Mutations in a nanobody designed against an Enterobacteriaceae DUF4222 domain-containing protein

The surface that the nanobody covered on its target, a DUF4222 domain-containing protein from Enterobacteriaceae, ran from a glutamate-rich helical face across neighbouring strands and loops. All structures and effects on binding described here were computed by a model, and none was measured.

Target sequence: MFSLVQRGQLYADDNGWPVIIYDCDARRVVCRRENGRLRPVSIGEFNGRFERLEHDEYRQIKAEMAQEENIKNLRALRGRSG

Starting nanobody: EVQLVESGGGVVQPGRSLRLSCAASGFTLSLRVMHWVRQAPGKGLEWIGNIKLGGTTDYNPSLKSLVTISRDDSTNTLYLQMNSLRAEDTAIYYCARHAYTDSPSNGFDNFDYWGKGTLVTVSS

A model of the two together, with the target as the first chain:
């Protein structure tokens, strides 16, 4: 069943990366990534690979991404001091 | 602290079934793309399949009829069910987590955490 894709809806891409629907038309969906970058995706790729997210799920993913970024920054500091 | 711990491996006779477990801690399993990978003696890594956030699974076409990936969100545990085991299924089996990345790198390089592996030996 084909669902109507709308601006502002929350999805995860095939790698689990959270995106917000920025724009869409008959040929493509434009997703806004967590880093603010826009990624156009064909309708076929979108329908086959992306998963709709609930608001709570989206917030939890963002929290985990922020935690992972903090850990990555701490590792970089340790590597320089070593 | 992210950890993945596989279990359920061992020696099993050909034709039998086996279910492997991967206990996850430090993150919510159902909010990540998770994979099973195996490595037979003297061979490279072979991707088995994955499970995505919505519960949809993809499988290596050569293994699709023999394996099923599932998860239990309440115990934060990933499973691999293997059926009709053959000697060629002898391998170390790993679970792995897909990183938050959209980089087109080598497939396994996109996995940020791996379990220690569990050995499955199919032998009469």
């Amino acid at each position: 069943m084909f669902s109507l894709v709308q601006r502002g809806q929350l999805y995860a891409d095939d790698n689990g990366w959270p995106v917000i629907i920025y724009d869409c038309d008959a040929r493509r969906v434009v997703c806004r990534r967590e880093n603010g970058r826009l990624r156009p995706v064909s309708i076929g790729e979108f329908n086959g690979r992306f998963e709709r997210l609930e608001h709570d799920e989206y917030r939890q993913i963002k929290a985990e991404m922020a935690q992972e970024e903090n850990i990555k920054n701490l590792r970089a500091l340790r590597g320089r001091s070593g | 602290e992210v950890q993945l711990v596989e279990s359920g491996g061992g020696v099993v006779q050909p034709g039998r079934s086996l279910r492997l477990s991967c206990a996850a801690s430090g993150f919510t399993l159902s909010l990540r793309v998770m994979h099973w990978v195996r490595q037979a003696p003297g061979k490279g890594l072979e991707w088995i399949g994955n499970i995505k956030l919505g519960g949809t699974t993809d499988y290596n076409p050569s293994l699709k009829s023999l394996v099923t990936i599932s998860r239990d969100d309440s115990t934060n545990t990933l499973y691999l069910q293997m059926n009709s085991l053959r000697a060629e299924d002898t391998a170390i089996y790993y679970c792995a987590r897909h990183a938050y990345t959209d980089s087109p790198s080598n497939g396994f390089d996109n996995f940020d955490y791996w379990g220690k592996g569990t050995l499955v030996t199919v032998s009469s």

Residues were numbered sequentially along each chain, without an antibody numbering scheme. In the starting design, T28, L31 and R32 of CDR1 lay along the helical face, while L53 and T56 of CDR2 met target A12 and E51, respectively. From CDR3, R97 paired with target E68, D102 paired with target R33, and Y100 sat between target W17 and the helix. Every mutation was in the binder, and each variant was built on and compared with the best design so far.

The first variant, H98R/P104T/D112E, was much more likely to bind than the start, by the model. In CDR3, D112 had sat near the like charge of target E68, whereas the longer glutamate formed a salt bridge with target K72. R98 lost the histidine's hydrogen bond to target N15, and T104 only grazed target R39. Elsewhere, binder E1 gained a salt bridge to target R75, although Y100 lost some packing. Better charge pairing may have helped, but no mutation was isolated. All three were carried forward.

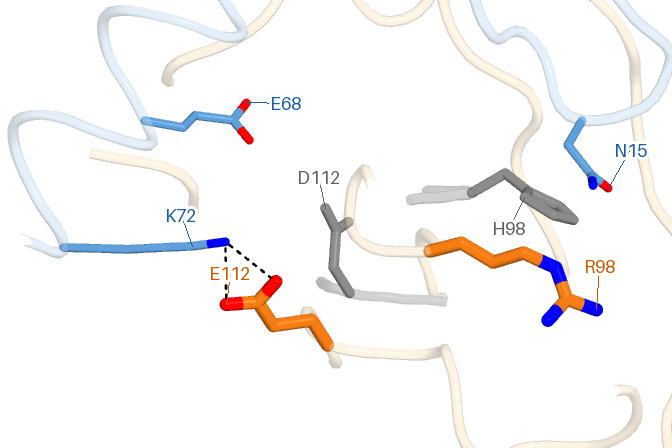
H98R and D112E with target N15, E68 and K72, showing old side chains in gray, new ones in orange and target residues in blue. Here and below, any dashes link polar atoms that lie close in one sampled model; some don't hold up in repeat predictions, and the text doesn't count them.

K52D/R97K/T101V made predicted binding much less likely. D52 removed a like-charge approach between CDR2 and target R49, and K97 kept the salt bridge to target E68, so both looked benign. In CDR3, however, V101 lacked the backbone hydrogen bond that threonine had made to target R33. Replacing a hydroxyl with a methyl may have altered how the loop sat.

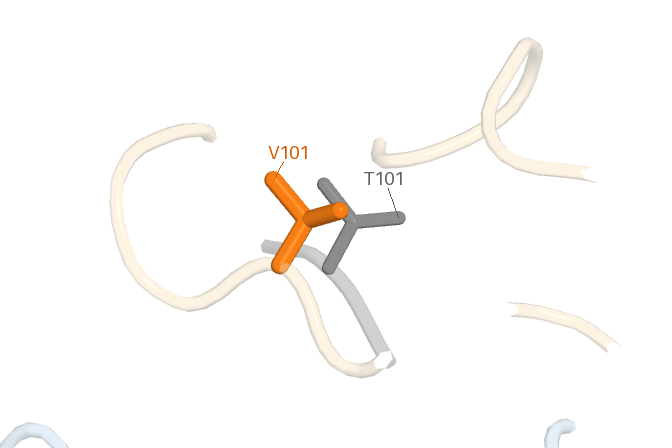
T101V in the binder, with no target residue close enough to draw.

With F27E/L53K/T101F, the model again found binding far less likely. K53 traded leucine's packing against target A12 for contacts that included a salt bridge to target E57 and a hydrogen bond to the backbone of target R52. Against this, F101 lost the backbone bond to target R33 and had no stable partner, while E27 put a CDR1 carboxylate near target E64. These costs may have outweighed the new CDR2 contacts.

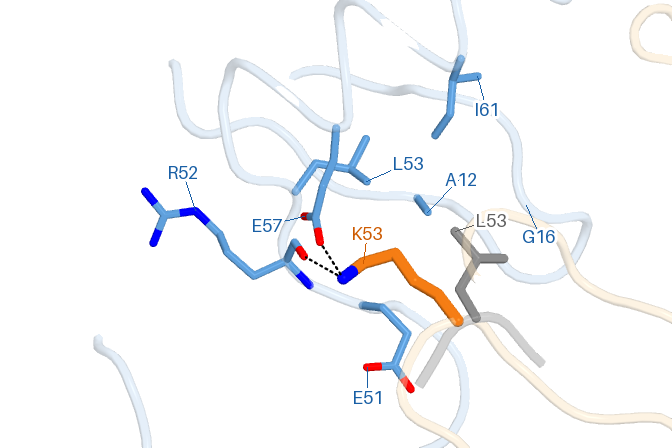
Binder L53K with target A12, E51, R52, L53 and E57.

L53W/Y100F lowered the modelled likelihood of binding. The tryptophan extended CDR2 packing from target A12 to D13, G16 and E51. F100 stayed against target W17 and M65 but lost the contact tyrosine had made with target E34. Either the hydroxyl or the smaller leucine may have suited this partly polar surface better.

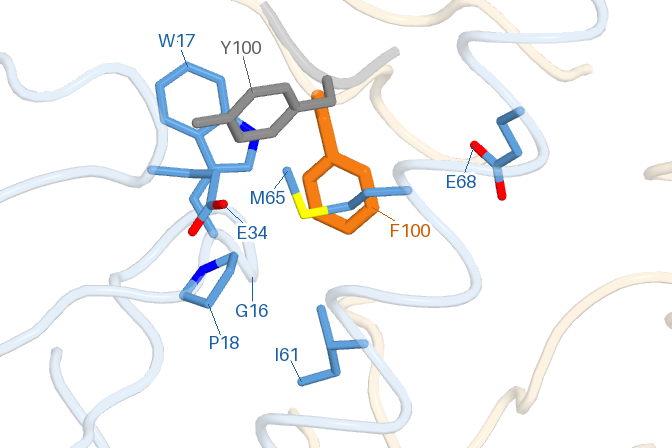
Y100F among target residues including W17, E34 and M65.

L31N/D102N was also less likely to bind, according to the model. In CDR1, leucine had rested against target E57, Q60 and I61, whereas the polar asparagine retained only I61. In CDR3, neutralizing D102 removed its salt bridges to target R33 and R37 and left only slight contact with target N35. Both losses were plausible causes.

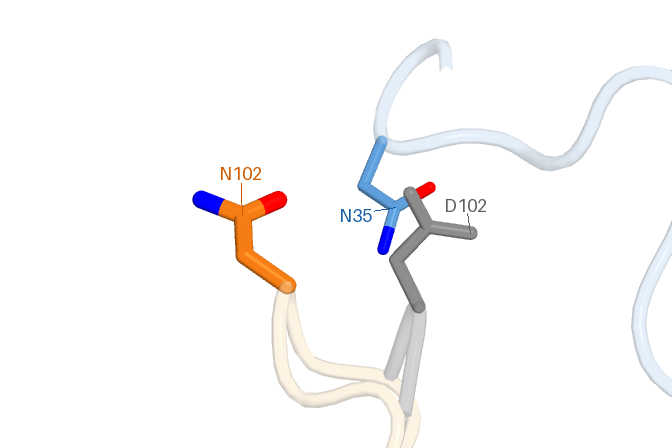
D102N beside target N35, with the old binder laid onto the new pose.

For R97D/T104N, the predicted chance of binding fell. Reversing the charge at the base of CDR3 abolished the salt bridge to target E68, leaving D97 without a lasting contact. N104, like the threonine before it, only skimmed the target, so the reversal seemed the likelier cause.

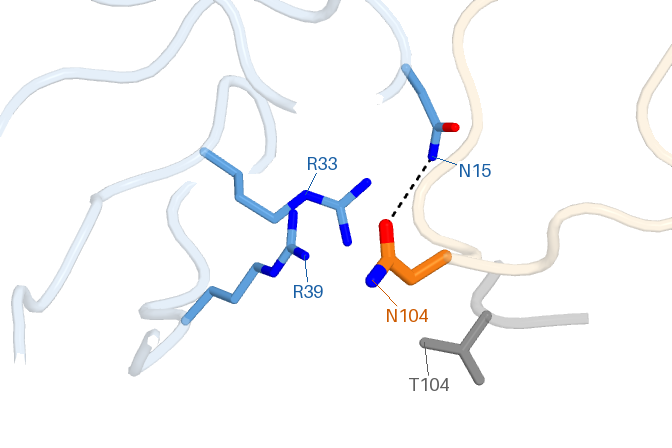
T104N near target N15, R33 and R39.

F27Y/T28Y/V33L, all in CDR1, left the nanobody less likely to bind in the model. Y27 settled against target E64, and L33 kept valine's contact with target N15. Y28 leaned on target Q60 and preserved the backbone hydrogen bond to E64, but lost the one from threonine's side chain. Added aromatic packing apparently did not replace that short, well-placed hydroxyl.

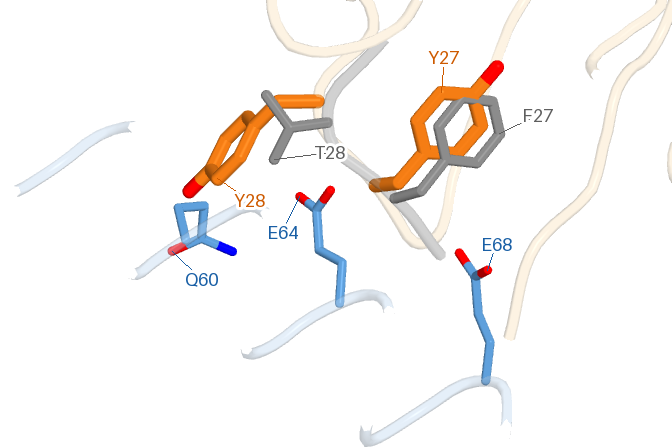
T28Y and F27Y with target Q60, E64 and E68.

G54R/A99K raised the predicted likelihood of binding. Glycine had scarcely reached target E51, whereas R54 lay against it, made a backbone hydrogen bond to it, bonded to the backbone of target R52 and formed a salt bridge with target E57. Neighbouring binder K52 and L53 also engaged E51. In CDR3, K99 gained a backbone hydrogen bond to target W17. A long cationic side chain seemed well suited to the acidic patch facing CDR2, though its share of the gain was not isolated. Both mutations were kept.

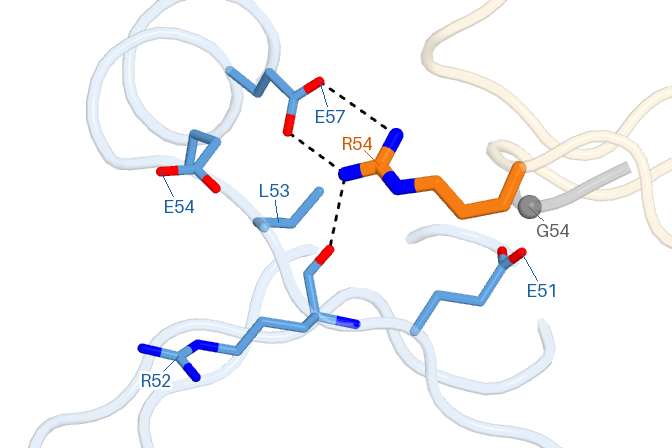
G54R with target E51, R52, L53, E54 and E57.

N110L/E112D gave a design more likely to bind, by the model. Position 110 in CDR3 had no persistent target contact before or after. Restoring D112 gave up the salt bridge to target K72 and returned a negative charge near target E68. Elsewhere, R98 gained a hydrogen bond to target N15 and Y100 regained target G16, while R32 lost its salt bridge to E68 and K99 its bond to target W17. Contacts at the mutated positions did not explain the gain, which may have reflected a change in loop shape. This became the best design so far.

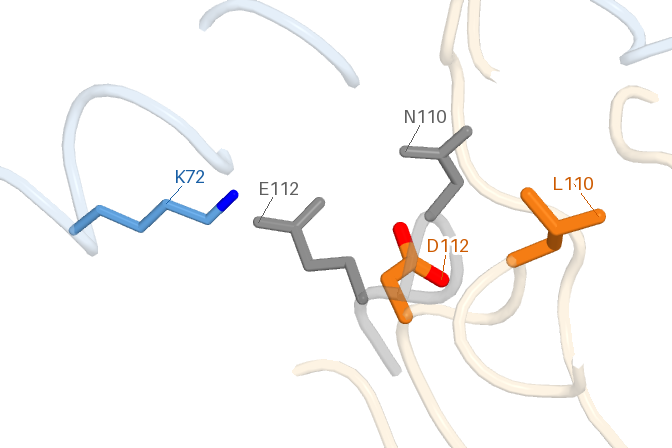
E112D and N110L shown with target K72.

The model judged T56R/F111L much less likely to bind. In CDR2, R56 exchanged a glancing contact with target E51 for a hydrogen bond to the backbone of target G48. Position 111 in CDR3 still made no steady contact. Binder T28 and K52 lost hydrogen bonds to target E64 and R49, respectively, suggesting an indirect disturbance of the loops.

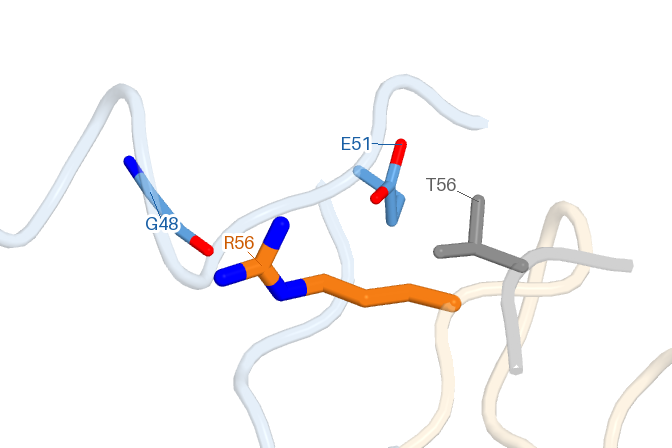
T56R with target G48 and E51.

L31I/Y100E sharply reduced the computed likelihood of binding. I31 kept leucine's partners on the helix. Tyrosine had been nestled against target G16, W17, P18 and M65; glutamate kept only W17 among these and paired with target R33. Binder T101 also lost its backbone bond, by then made to target N15. The new salt bridge appeared to be a poor substitute for a ring in this largely nonpolar site.

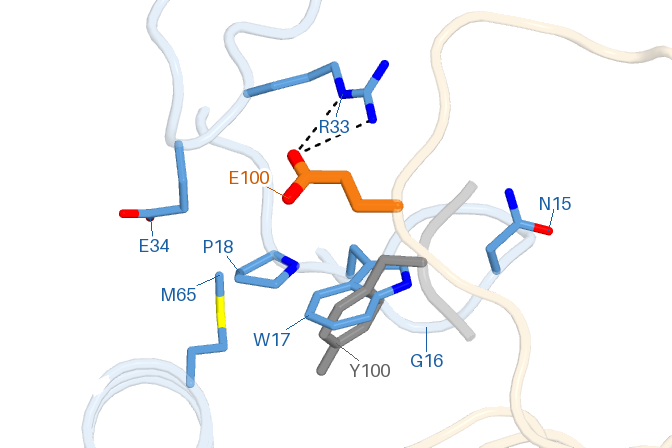
Y100E with target residues including G16, W17, P18, R33 and M65.

After T28K/L53E, binding was predicted to be far less likely. K28 lost threonine's hydrogen bonding to target E64 despite its complementary charge. E53 kept the backbone bond to target E51 and reached target G16 and I61, but brought its carboxylate close to that of E51. The pose shifted, and binder L31 left target E57 and I61. Lost anchoring and repulsion could both have contributed.

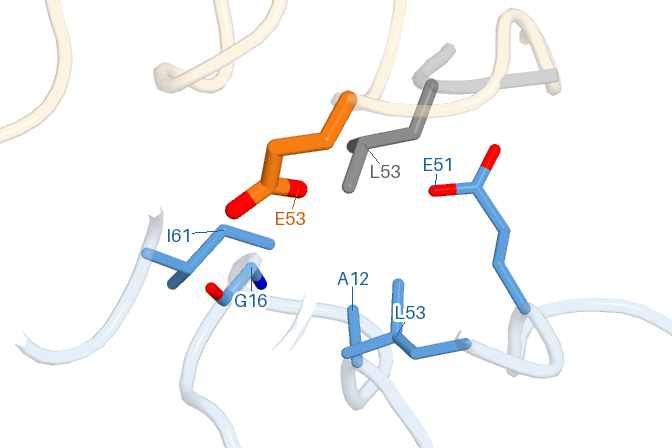
Binder L53E with target A12, G16, E51, L53 and I61.

R97L/Y100T was much less likely to bind, by the model. Leucine could not maintain the salt bridge to target E68. T100 hydrogen-bonded to target E69 and K72 and remained against M65, but lost target G16, W17 and P18. The small side chain seemed unable to span strand and helix as tyrosine had, although either mutation could have driven the decline.

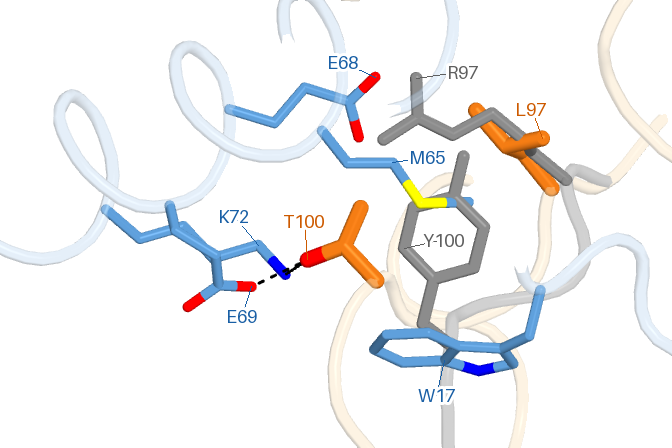
Y100T and R97L with target W17, M65, E68, E69 and K72, with the old binder laid onto the new pose.

L53E/T56K/K99S brought a large drop in the modelled chance of binding. K56 added hydrogen bonds to the backbone of target N47 and F50, and position 99 stayed marginal to the interface. E53 again sat near the like charge of target E51, and binder T28 lost its hydrogen bonding to target E64. This was consistent with an acid being unwelcome at position 53, though L53E was never tried alone.

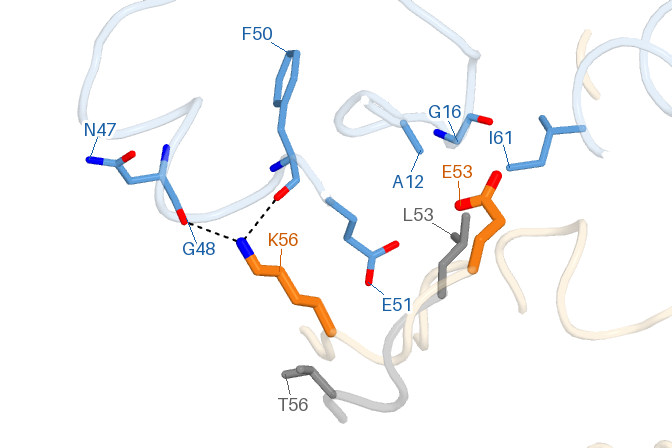
L53E and T56K with target residues including G16, N47, F50, E51 and I61.

With F27Y/K52G, the nanobody became far less likely to bind in the model. The complex could not be placed reliably, so its new contacts were unknown. F27 had only brushed the helix, whereas K52 had formed a salt bridge with target D14, bonded to the backbone of target R49 and lain against target E51. Removing the lysine was therefore the more plausible cause.

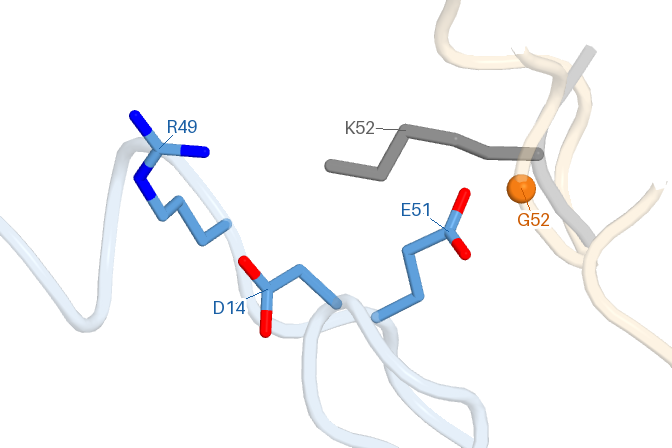
K52G with target D14, R49 and E51.

T56E/D102N likewise made predicted binding much less likely. Here too the model settled on no dependable arrangement. D102 had rested against target W17 and paired with target R33 and R37, salt bridges that a neutral amide could not reproduce. E56 added an acid at a position that had been near target E51. Both changes plausibly worsened the charge match.

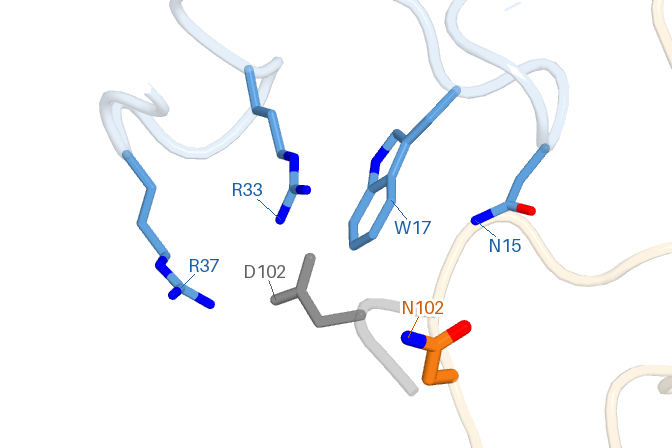
D102N with target N15, W17, R33 and R37, with the variant laid onto the earlier design's pose.

The best design overall came from the N110L/E112D variant and differed from the start by G54R/H98R/A99K/P104T/N110L, position 112 having returned to aspartate. Its interface was confidently predicted, and by the model it was much more likely to bind than the starting nanobody.

Final sequence: EVQLVESGGGVVQPGRSLRLSCAASGFTLSLRVMHWVRQAPGKGLEWIGNIKLRGTTDYNPSLKSLVTISRDDSTNTLYLQMNSLRAEDTAIYYCARRKYTDSTSNGFDLFDYWGKGTLVTVSS

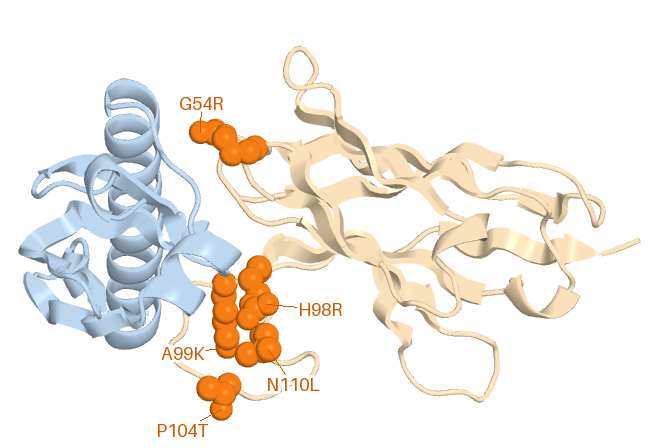
The whole final complex, with the target in pale blue, the binder in pale orange and side chains that differ from the start as orange spheres.

Taken together, the predictions favored an aromatic contact surrounded by locally matched charges, although mutations always came in groups and individual roles remained inferences. In CDR3, they favored tyrosine at 100 against target G16, W17, P18 and M65, aspartate at 102 facing target R33 and R37, and arginine at 97 facing target E68, with R98 and T101 bonded to target N15. In CDR2, they favored the long cationic K52 and R54 against target D14, E51 and E57, with leucine between them. In CDR1, they favored threonine at 28 for target E64 and leucine at 31 along the helix. The changes to avoid, by the model, were acids at binder 53 or 97, loss of the ring at 100 or the charge at 102, larger residues at 28 and nonpolar ones at 101. New contacts often accompanied a worse prediction when these established ones were lost.